A binder for this site on OsmC, an osmotically inducible protein from Flavobacteriales, has to suit a largely helical surface where aromatic rings lie among charged and amide side chains. Covering the rings can pay, but any polar group buried alongside them needs a partner to replace the water it loses.

The target sequence is: MTITVKFDENNQIVPFSNEKKITINDSPFLLFLASAGMCAAYYAREFIQNRQLPLENVTIIETILYNNLTHMAENINIHVELPESFPVKYKNAIKSAIAGCTVKRHLSNPPSFEIETSLD

The starting binder is a nanobody (VHH): QVQLQESGGGLVQPGGSLRLSCAASGSISSNNDMGWYRQTPGNQRELVATIDTDGNAFYADSLKGRFTISRENAENTVYLQMNSLKPEDTAIYYCKYLDYGYGFGPPSYWGQGTQVTVSS

Predicted structure:
Amino acid sequence: MTITVKFDENNQIVPFSNEKKITINDSPFLLFLASAGMCAAYYAREFIQNRQLPLENVTIIETILYNNLTHMAENINIHVELPESFPVKYKNAIKSAIAGCTVKRHLSNPPSFEIETSLD
Amino acid sequence: QVQLQESGGGLVQPGGSLRLSCAASGSISSNNDMGWYRQTPGNQRELVATIDTDGNAFYADSLKGRFTISRENAENTVYLQMNSLKPEDTAIYYCKYLDYGYGFGPPSYWGQGTQVTVSS
């Protein structure tokens, strides 16, 4: 399963699944998976803009290993495609910047859940 | 929150040298960029140099070879050594801190600025 995240002409973050834009009307689980790629894109954008580099042709490719027996995502891989004009010596630095993304950190150390009901 | 204190600006003759410093304090992460921007009246701030916590430096193309950025991680301090100064280097120099490991996205902080004036 693949989610692609791109930047539009206003440098806004846009996620795609099967070449279709992901919107608020998509399933909550797809939105959850998209948030990981979008967060990576947010951190990549800040890194790139802090160096006055262009966002043109920068693409985040999120690959999800989904287990059809358990119905669980088992692995999320984030790959950042960079244009040939991007300085090669900074490829590892941008990866380190993205590794700090808040969504990834919450998945690594998740909050506890408490579910309650009431009748009125 | 992060506070930035710049110093080292002043008046210098063409061909001279200055060393700017900027100390960061507060909630400092282990994954950040520190750097220098400069601004002349009526213009946007322009990148001078940035350096990550691993010491990887990036310089604006127009400044290649005359300026050197460095940092001391134990003191969260960034330095800009400016050599062979020209009148066109006259500007307010701002320290910038960008934190990849904190908050709701990577926050950035700016110092108050230090004036550099190059005139005969």

Residues are numbered sequentially along each chain, not by an antibody scheme. All structures and effects on binding here are a model's estimates, and none has been measured. Each variant is built on, and compared with, the best design so far, called the incumbent.

## Binder position 106

Does P106Y affect how the binder binds the target? It seems to: predicted binding weakens greatly. In CDR3, P106 nestles against the target's Y42, Y43 and E46, whereas the variant cannot be placed reliably. Tyrosine probably overfills this spot and gives up proline's restraint on the loop.

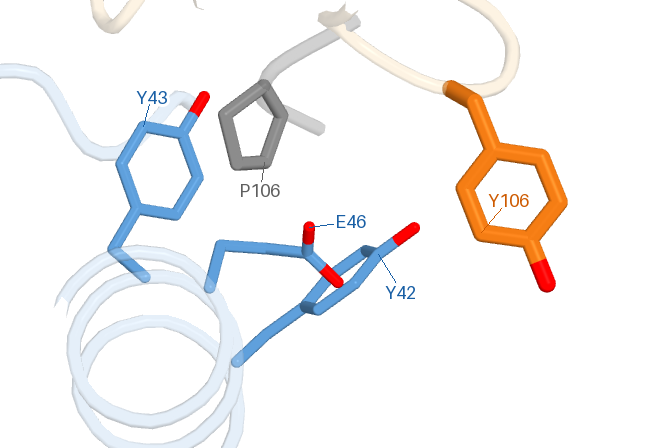
P106Y, laid onto the earlier design's pose, is shown near the target's Y42, Y43 and E46, with the old side chain gray, the new one orange and target residues blue. The close-ups each come from a single predicted structure, whose polar contacts are dashed; only those that persist from model to model count as bonds in the text.

## Binder position 58

Is binding enhanced by F58N? No, it is predicted to be diminished. The CDR2 residue F58 rests on the target's R51, L53 and Y90, and its backbone hydrogen-bonds to Y90. With asparagine, the binding geometry becomes uncertain. A small amide is likely a poor substitute for a ring covering these side chains.

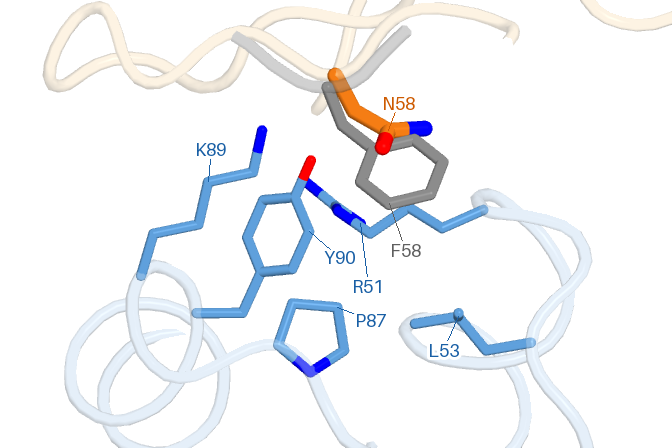
F58N is shown with the target's R51, L53, P87, K89 and Y90.

## Binder position 33

Is the D33S variant a stronger or weaker binder than the incumbent? Much weaker, by prediction. In CDR1, D33 hydrogen-bonds to the target's N50 and forms a salt bridge with R51. The variant finds no dependable pose, plausibly because serine is shorter and has no charge to offer the arginine.

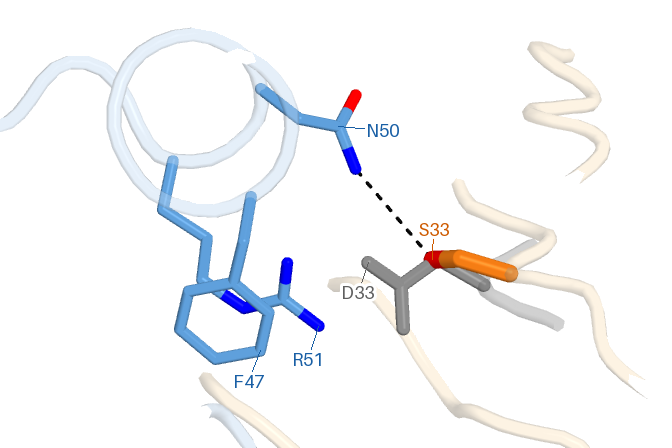
D33S is shown with the target's F47, N50 and R51.

## Binder position 102

Is the Y102H variant a stronger binder? Yes, it is predicted to be stronger, and it becomes the incumbent. This CDR3 tyrosine only grazes the target's Y43 and R105, and histidine only grazes R105.

The benefit may come from the loop resettling: the binder's G103 gains a backbone hydrogen bond to R105, and its F104 comes to rest on the target's T102. In exchange, the binder loses Y100's hydrogen bond to R51, F58's contact with L53 and P106's contact with Y42.

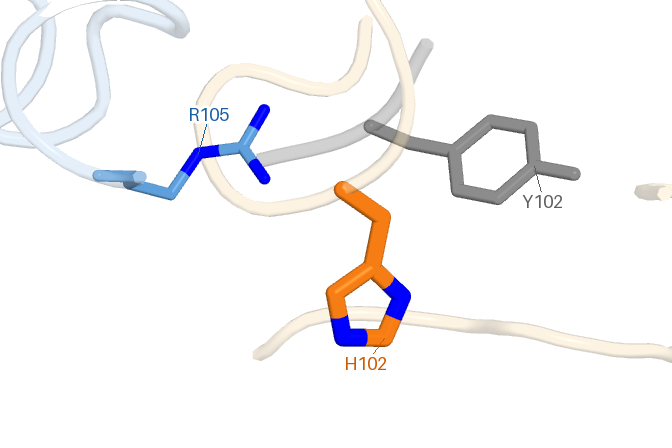
Y102H is shown with the target's R105.

## Binder positions 57 and 102

Does A57P+H102Y affect binding? It seems to: modelled binding weakens. In CDR2, A57 only brushes the target's K89 and Y90, while P57 makes backbone hydrogen bonds to both. The restored Y102 bonds through its backbone to the target's Y43.

However, the binder's G101 replaces G103 as the partner of R105, and F104 leaves the target's T102. Undoing the previous improvement could explain the result, so proline cannot be blamed on this evidence.

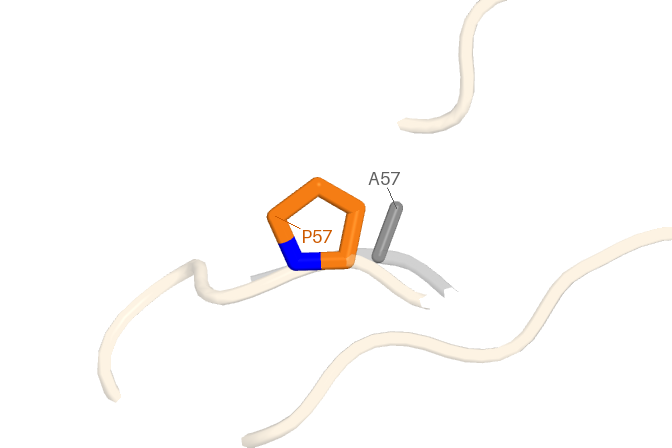
A57P is shown with no target residue close enough to be drawn.

## Binder positions 58 and 98

Is binding enhanced by F58L+L98F? No, the prediction is that it is sharply diminished. In the incumbent, F58 lies against the target's R51 and Q52, and L98 in CDR3 against E46 and N50. The variant has no trustworthy placement. Losing a flat ring at 58, crowding 98, or both could be responsible.

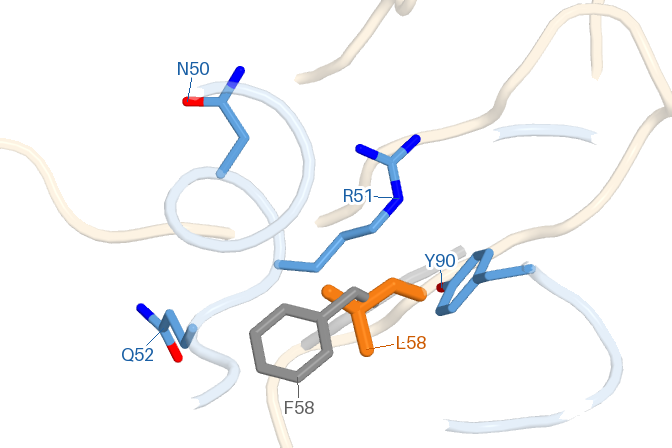
F58L is shown with the target's N50, R51, Q52 and Y90.

## Binder positions 52 and 103

Is D52T+G103R a stronger or weaker binder than the incumbent? Neither: it is computed to be about on par, and is not kept. At 52 in CDR2, threonine skims the target's R51 and A93 just as aspartate does. Arginine at 103 gives up glycine's backbone bond to the target's R105 and makes only glancing contact with T102 and R105.

The binder's F104 also leaves T102, but G101 picks up R105, framework Y37 bonds to the backbone of N50, and F58 regains L53. These exchanges may roughly cancel.

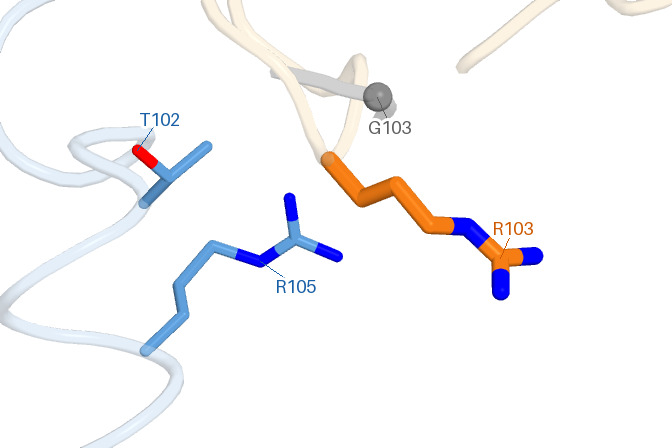
G103R is shown with the target's T102 and R105.

## Binder position 50

Is the T50W variant a stronger binder? No, it is expected to be far weaker. In the incumbent's CDR2, T50 hydrogen-bonds to the target's N50. Tryptophan leaves the pose unresolved, probably because it removes the hydroxyl and forces a large ring into a close polar fit.

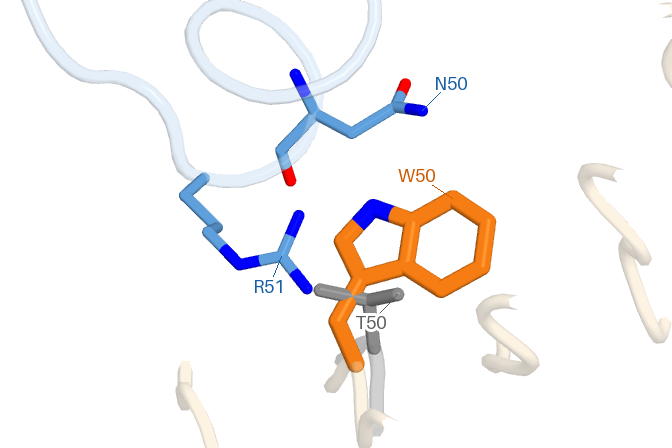
T50W is shown with the target's N50 and R51.

## Binder positions 101 and 103

Does G101R+G103A affect binding? It seems to: predicted binding weakens greatly. G101 sits at the fringe of the target's R105, and G103 bonds to it through the backbone, but no convincing complex emerges once both are replaced. The loop may need glycine's flexibility, or the new arginine may repel R105. Since 103 accepts arginine in an earlier pair, suspicion leans toward 101.

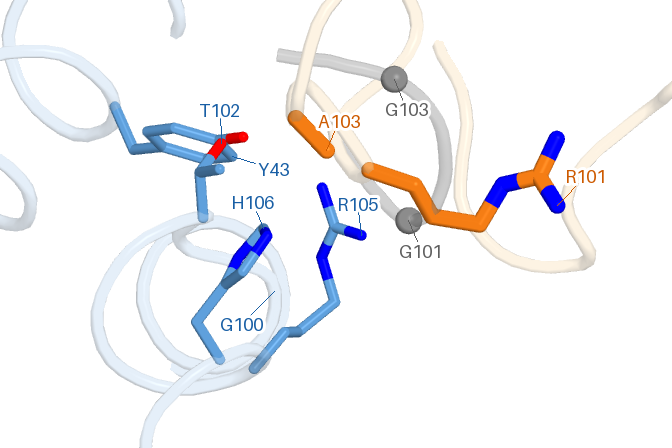
G101R+G103A, laid onto the earlier design's pose, is shown with the target's Y43, G100, T102, R105 and H106.

## Binder positions 58 and 101

Is binding enhanced by F58Y+G101S? No, in the model it is greatly diminished. F58's contacts with the target's R51 and Q52, and G101's light touch on R105, give way to an uncertain pose. Each mutation is modest, but the added hydroxyl at 58 may not fit, or serine may disfavor the turn at 101. The pair does not reveal which.

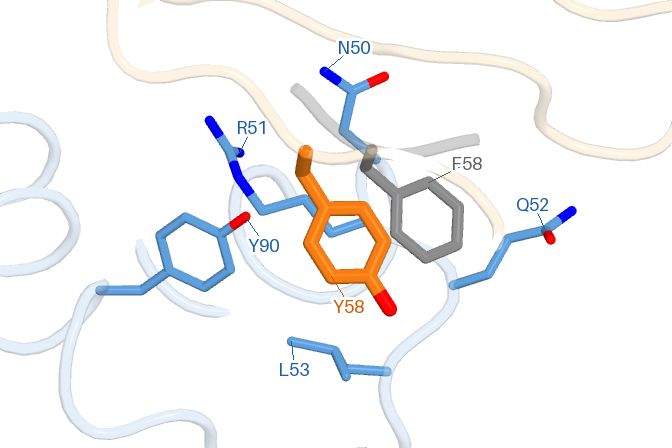
F58Y is shown with the target's N50, R51, Q52, L53 and Y90.

## Binder position 52

Is D52W a stronger or weaker binder than the incumbent? Much stronger, by prediction, and it is carried forward alongside Y102H. Aspartate scarcely reaches the target's R51 and A93, whereas tryptophan settles onto F47, A93 and A97. An aromatic ring and small alanines offer a nonpolar floor that the broad indole seems well suited to cover.

The binder's Y100 also gains contact with E46 and a hydrogen bond to the backbone of F47, although N31 in CDR1 loses its bond to the backbone of S96.

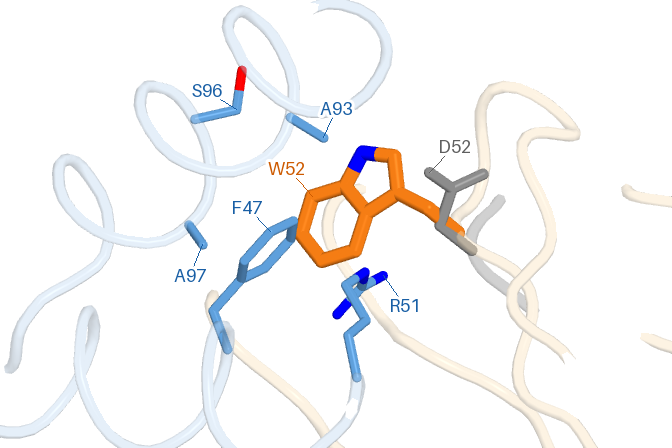
D52W is shown with the target's F47, R51, A93, S96 and A97.

## Binder position 56

Is the N56K variant a stronger binder? No, it is predicted to bind about as well, so the incumbent stays. In CDR2, N56 hydrogen-bonds to the backbone of the target's K89 and leans on Y90. Lysine keeps only the Y90 contact, and the binder's Y100 slips off E46. The asparagine's bond appears dispensable.

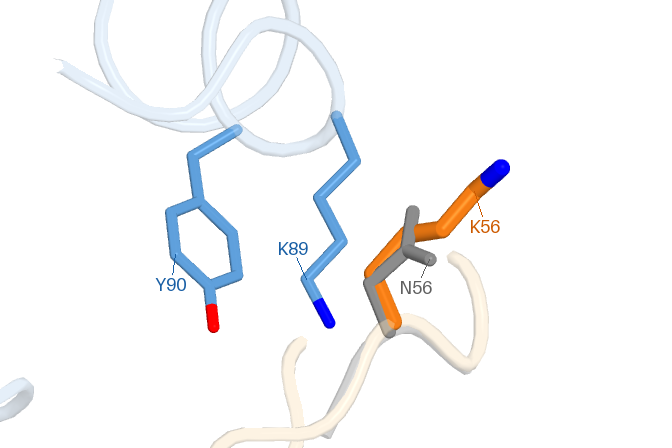
N56K is shown with the target's K89 and Y90.

## Binder positions 52 and 105

Does W52V+G105W affect binding? It seems to: computed binding weakens. Valine only skirts the target's F47, R51 and A93, losing tryptophan's close fit. In CDR3, W105 contacts the target's Y42 in place of glycine's backbone bond to Y43.

Other contacts shuffle, with the binder's N31 regaining the backbone of S96 while A57 loses its bond to K89. Uncovering the nonpolar patch is the likely cost, though the mutations are not tested separately.

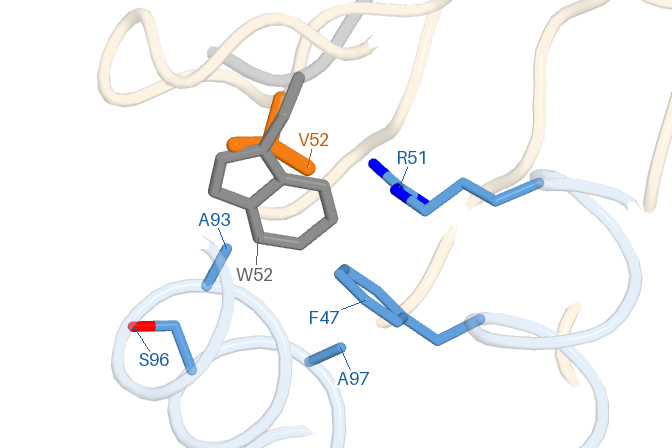
W52V is shown with the target's F47, R51, A93, S96 and A97.

## Binder positions 56 and 98

Is binding enhanced by N56D+L98A? No, it is predicted to be heavily diminished. D56 lies against the target's K89 but lacks asparagine's hydrogen bond and Y90 contact. A98 hardly reaches E46 and N50, which leucine covers.

The binder's D33 and T50 both lose their bonds to N50, although Y100 gains one, and A57 loses its bond to Y90. Leucine may brace this polar network, but N56D could share the blame.

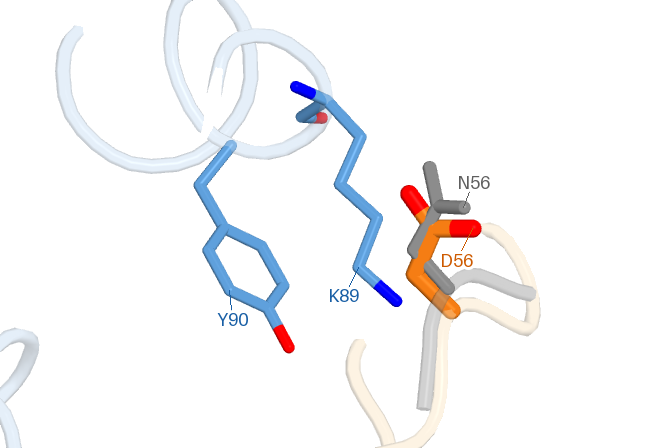
N56D is shown with the target's K89 and Y90.

## Binder position 98

Is L98Y a stronger or weaker binder than the incumbent? Weaker, according to the model. Tyrosine keeps contact with the target's E46 and adds a hydrogen bond to it, but no longer covers N50.

The binder's T50, Y100 and G103 lose their bonds to N50, the backbone of F47 and R105, respectively, while N31 regains its bond to S96. The larger ring apparently disturbs more than its hydroxyl repays.

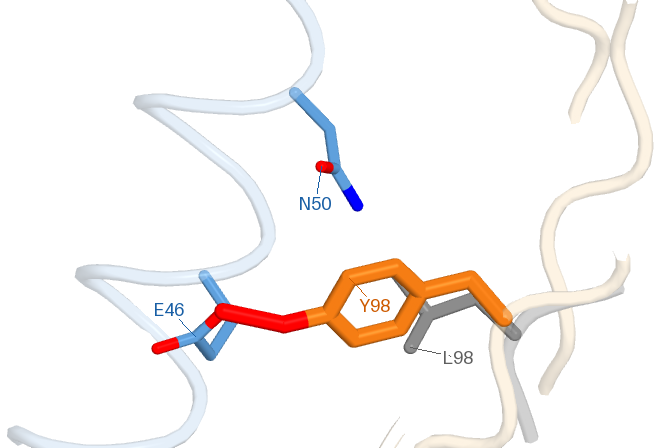
L98Y is shown with the target's E46 and N50.

## Binder positions 104 and 107

Is the F104P+P107E variant a stronger binder? Yes, it is predicted to be stronger, and both CDR3 mutations are kept. F104 rests on the target's T102, whereas proline only brushes Y42, Y43 and T102. Neither residue at 107 contacts the target consistently.

The binder's K96 gains a hydrogen bond to N50 and P106 regains Y42, while G105 loses its backbone bond to Y43. A reshaped loop is a plausible explanation, but neither mutation can be credited alone.

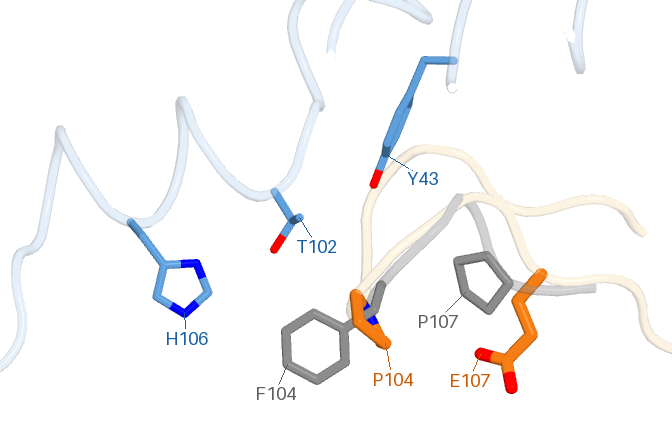
F104P+P107E is shown with the target's Y43, T102 and H106.

## What the predictions favor

The best design overall is D52W+Y102H+F104P+P107E, which has a confidently modelled interface and is predicted to bind far better than the start.

Its sequence is: QVQLQESGGGLVQPGGSLRLSCAASGSISSNNDMGWYRQTPGNQRELVATIWTDGNAFYADSLKGRFTISRENAENTVYLQMNSLKPEDTAIYYCKYLDYGHGPGPESYWGQGTQVTVSS

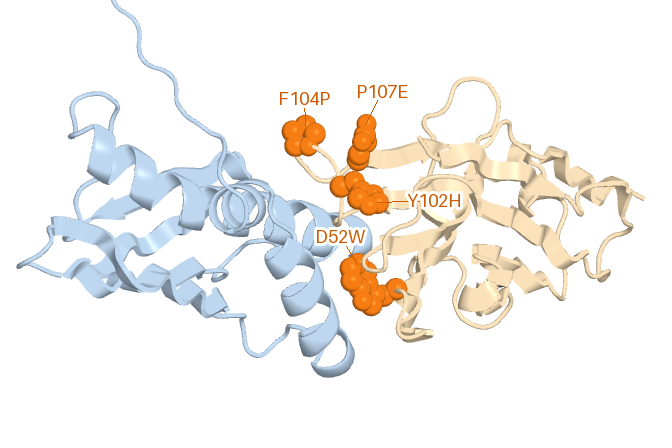
The whole final complex is shown with the target pale blue, the binder pale orange and side chains that differ from the start as orange spheres.

The predictions favor a broad aromatic side chain at binder position 52, covering the target's F47, A93 and A97. Nearby, the target's N50 and R51 call for well-fitted polar partners: D33 serves both, while Y37, T50 and K96 bond to N50. Phenylalanine suits position 58, against R51 and Q52, and leucine suits 98, against E46 and N50.

In CDR3, the favored arrangement has Y100 spanning the target's Y43, E46, F47 and A97, a compact P106 against Y42, Y43 and E46, and a backbone bond to R105. Histidine at 102 and the P104 and E107 pair seem to help indirectly, through the loop's shape.

The predictions argue against bulky rings at binder positions 50, 98 and 106, removing the charge at 33, and replacing F58 with a small polar residue. Glycine is the cautious choice at 101, although that evidence comes only from paired mutations.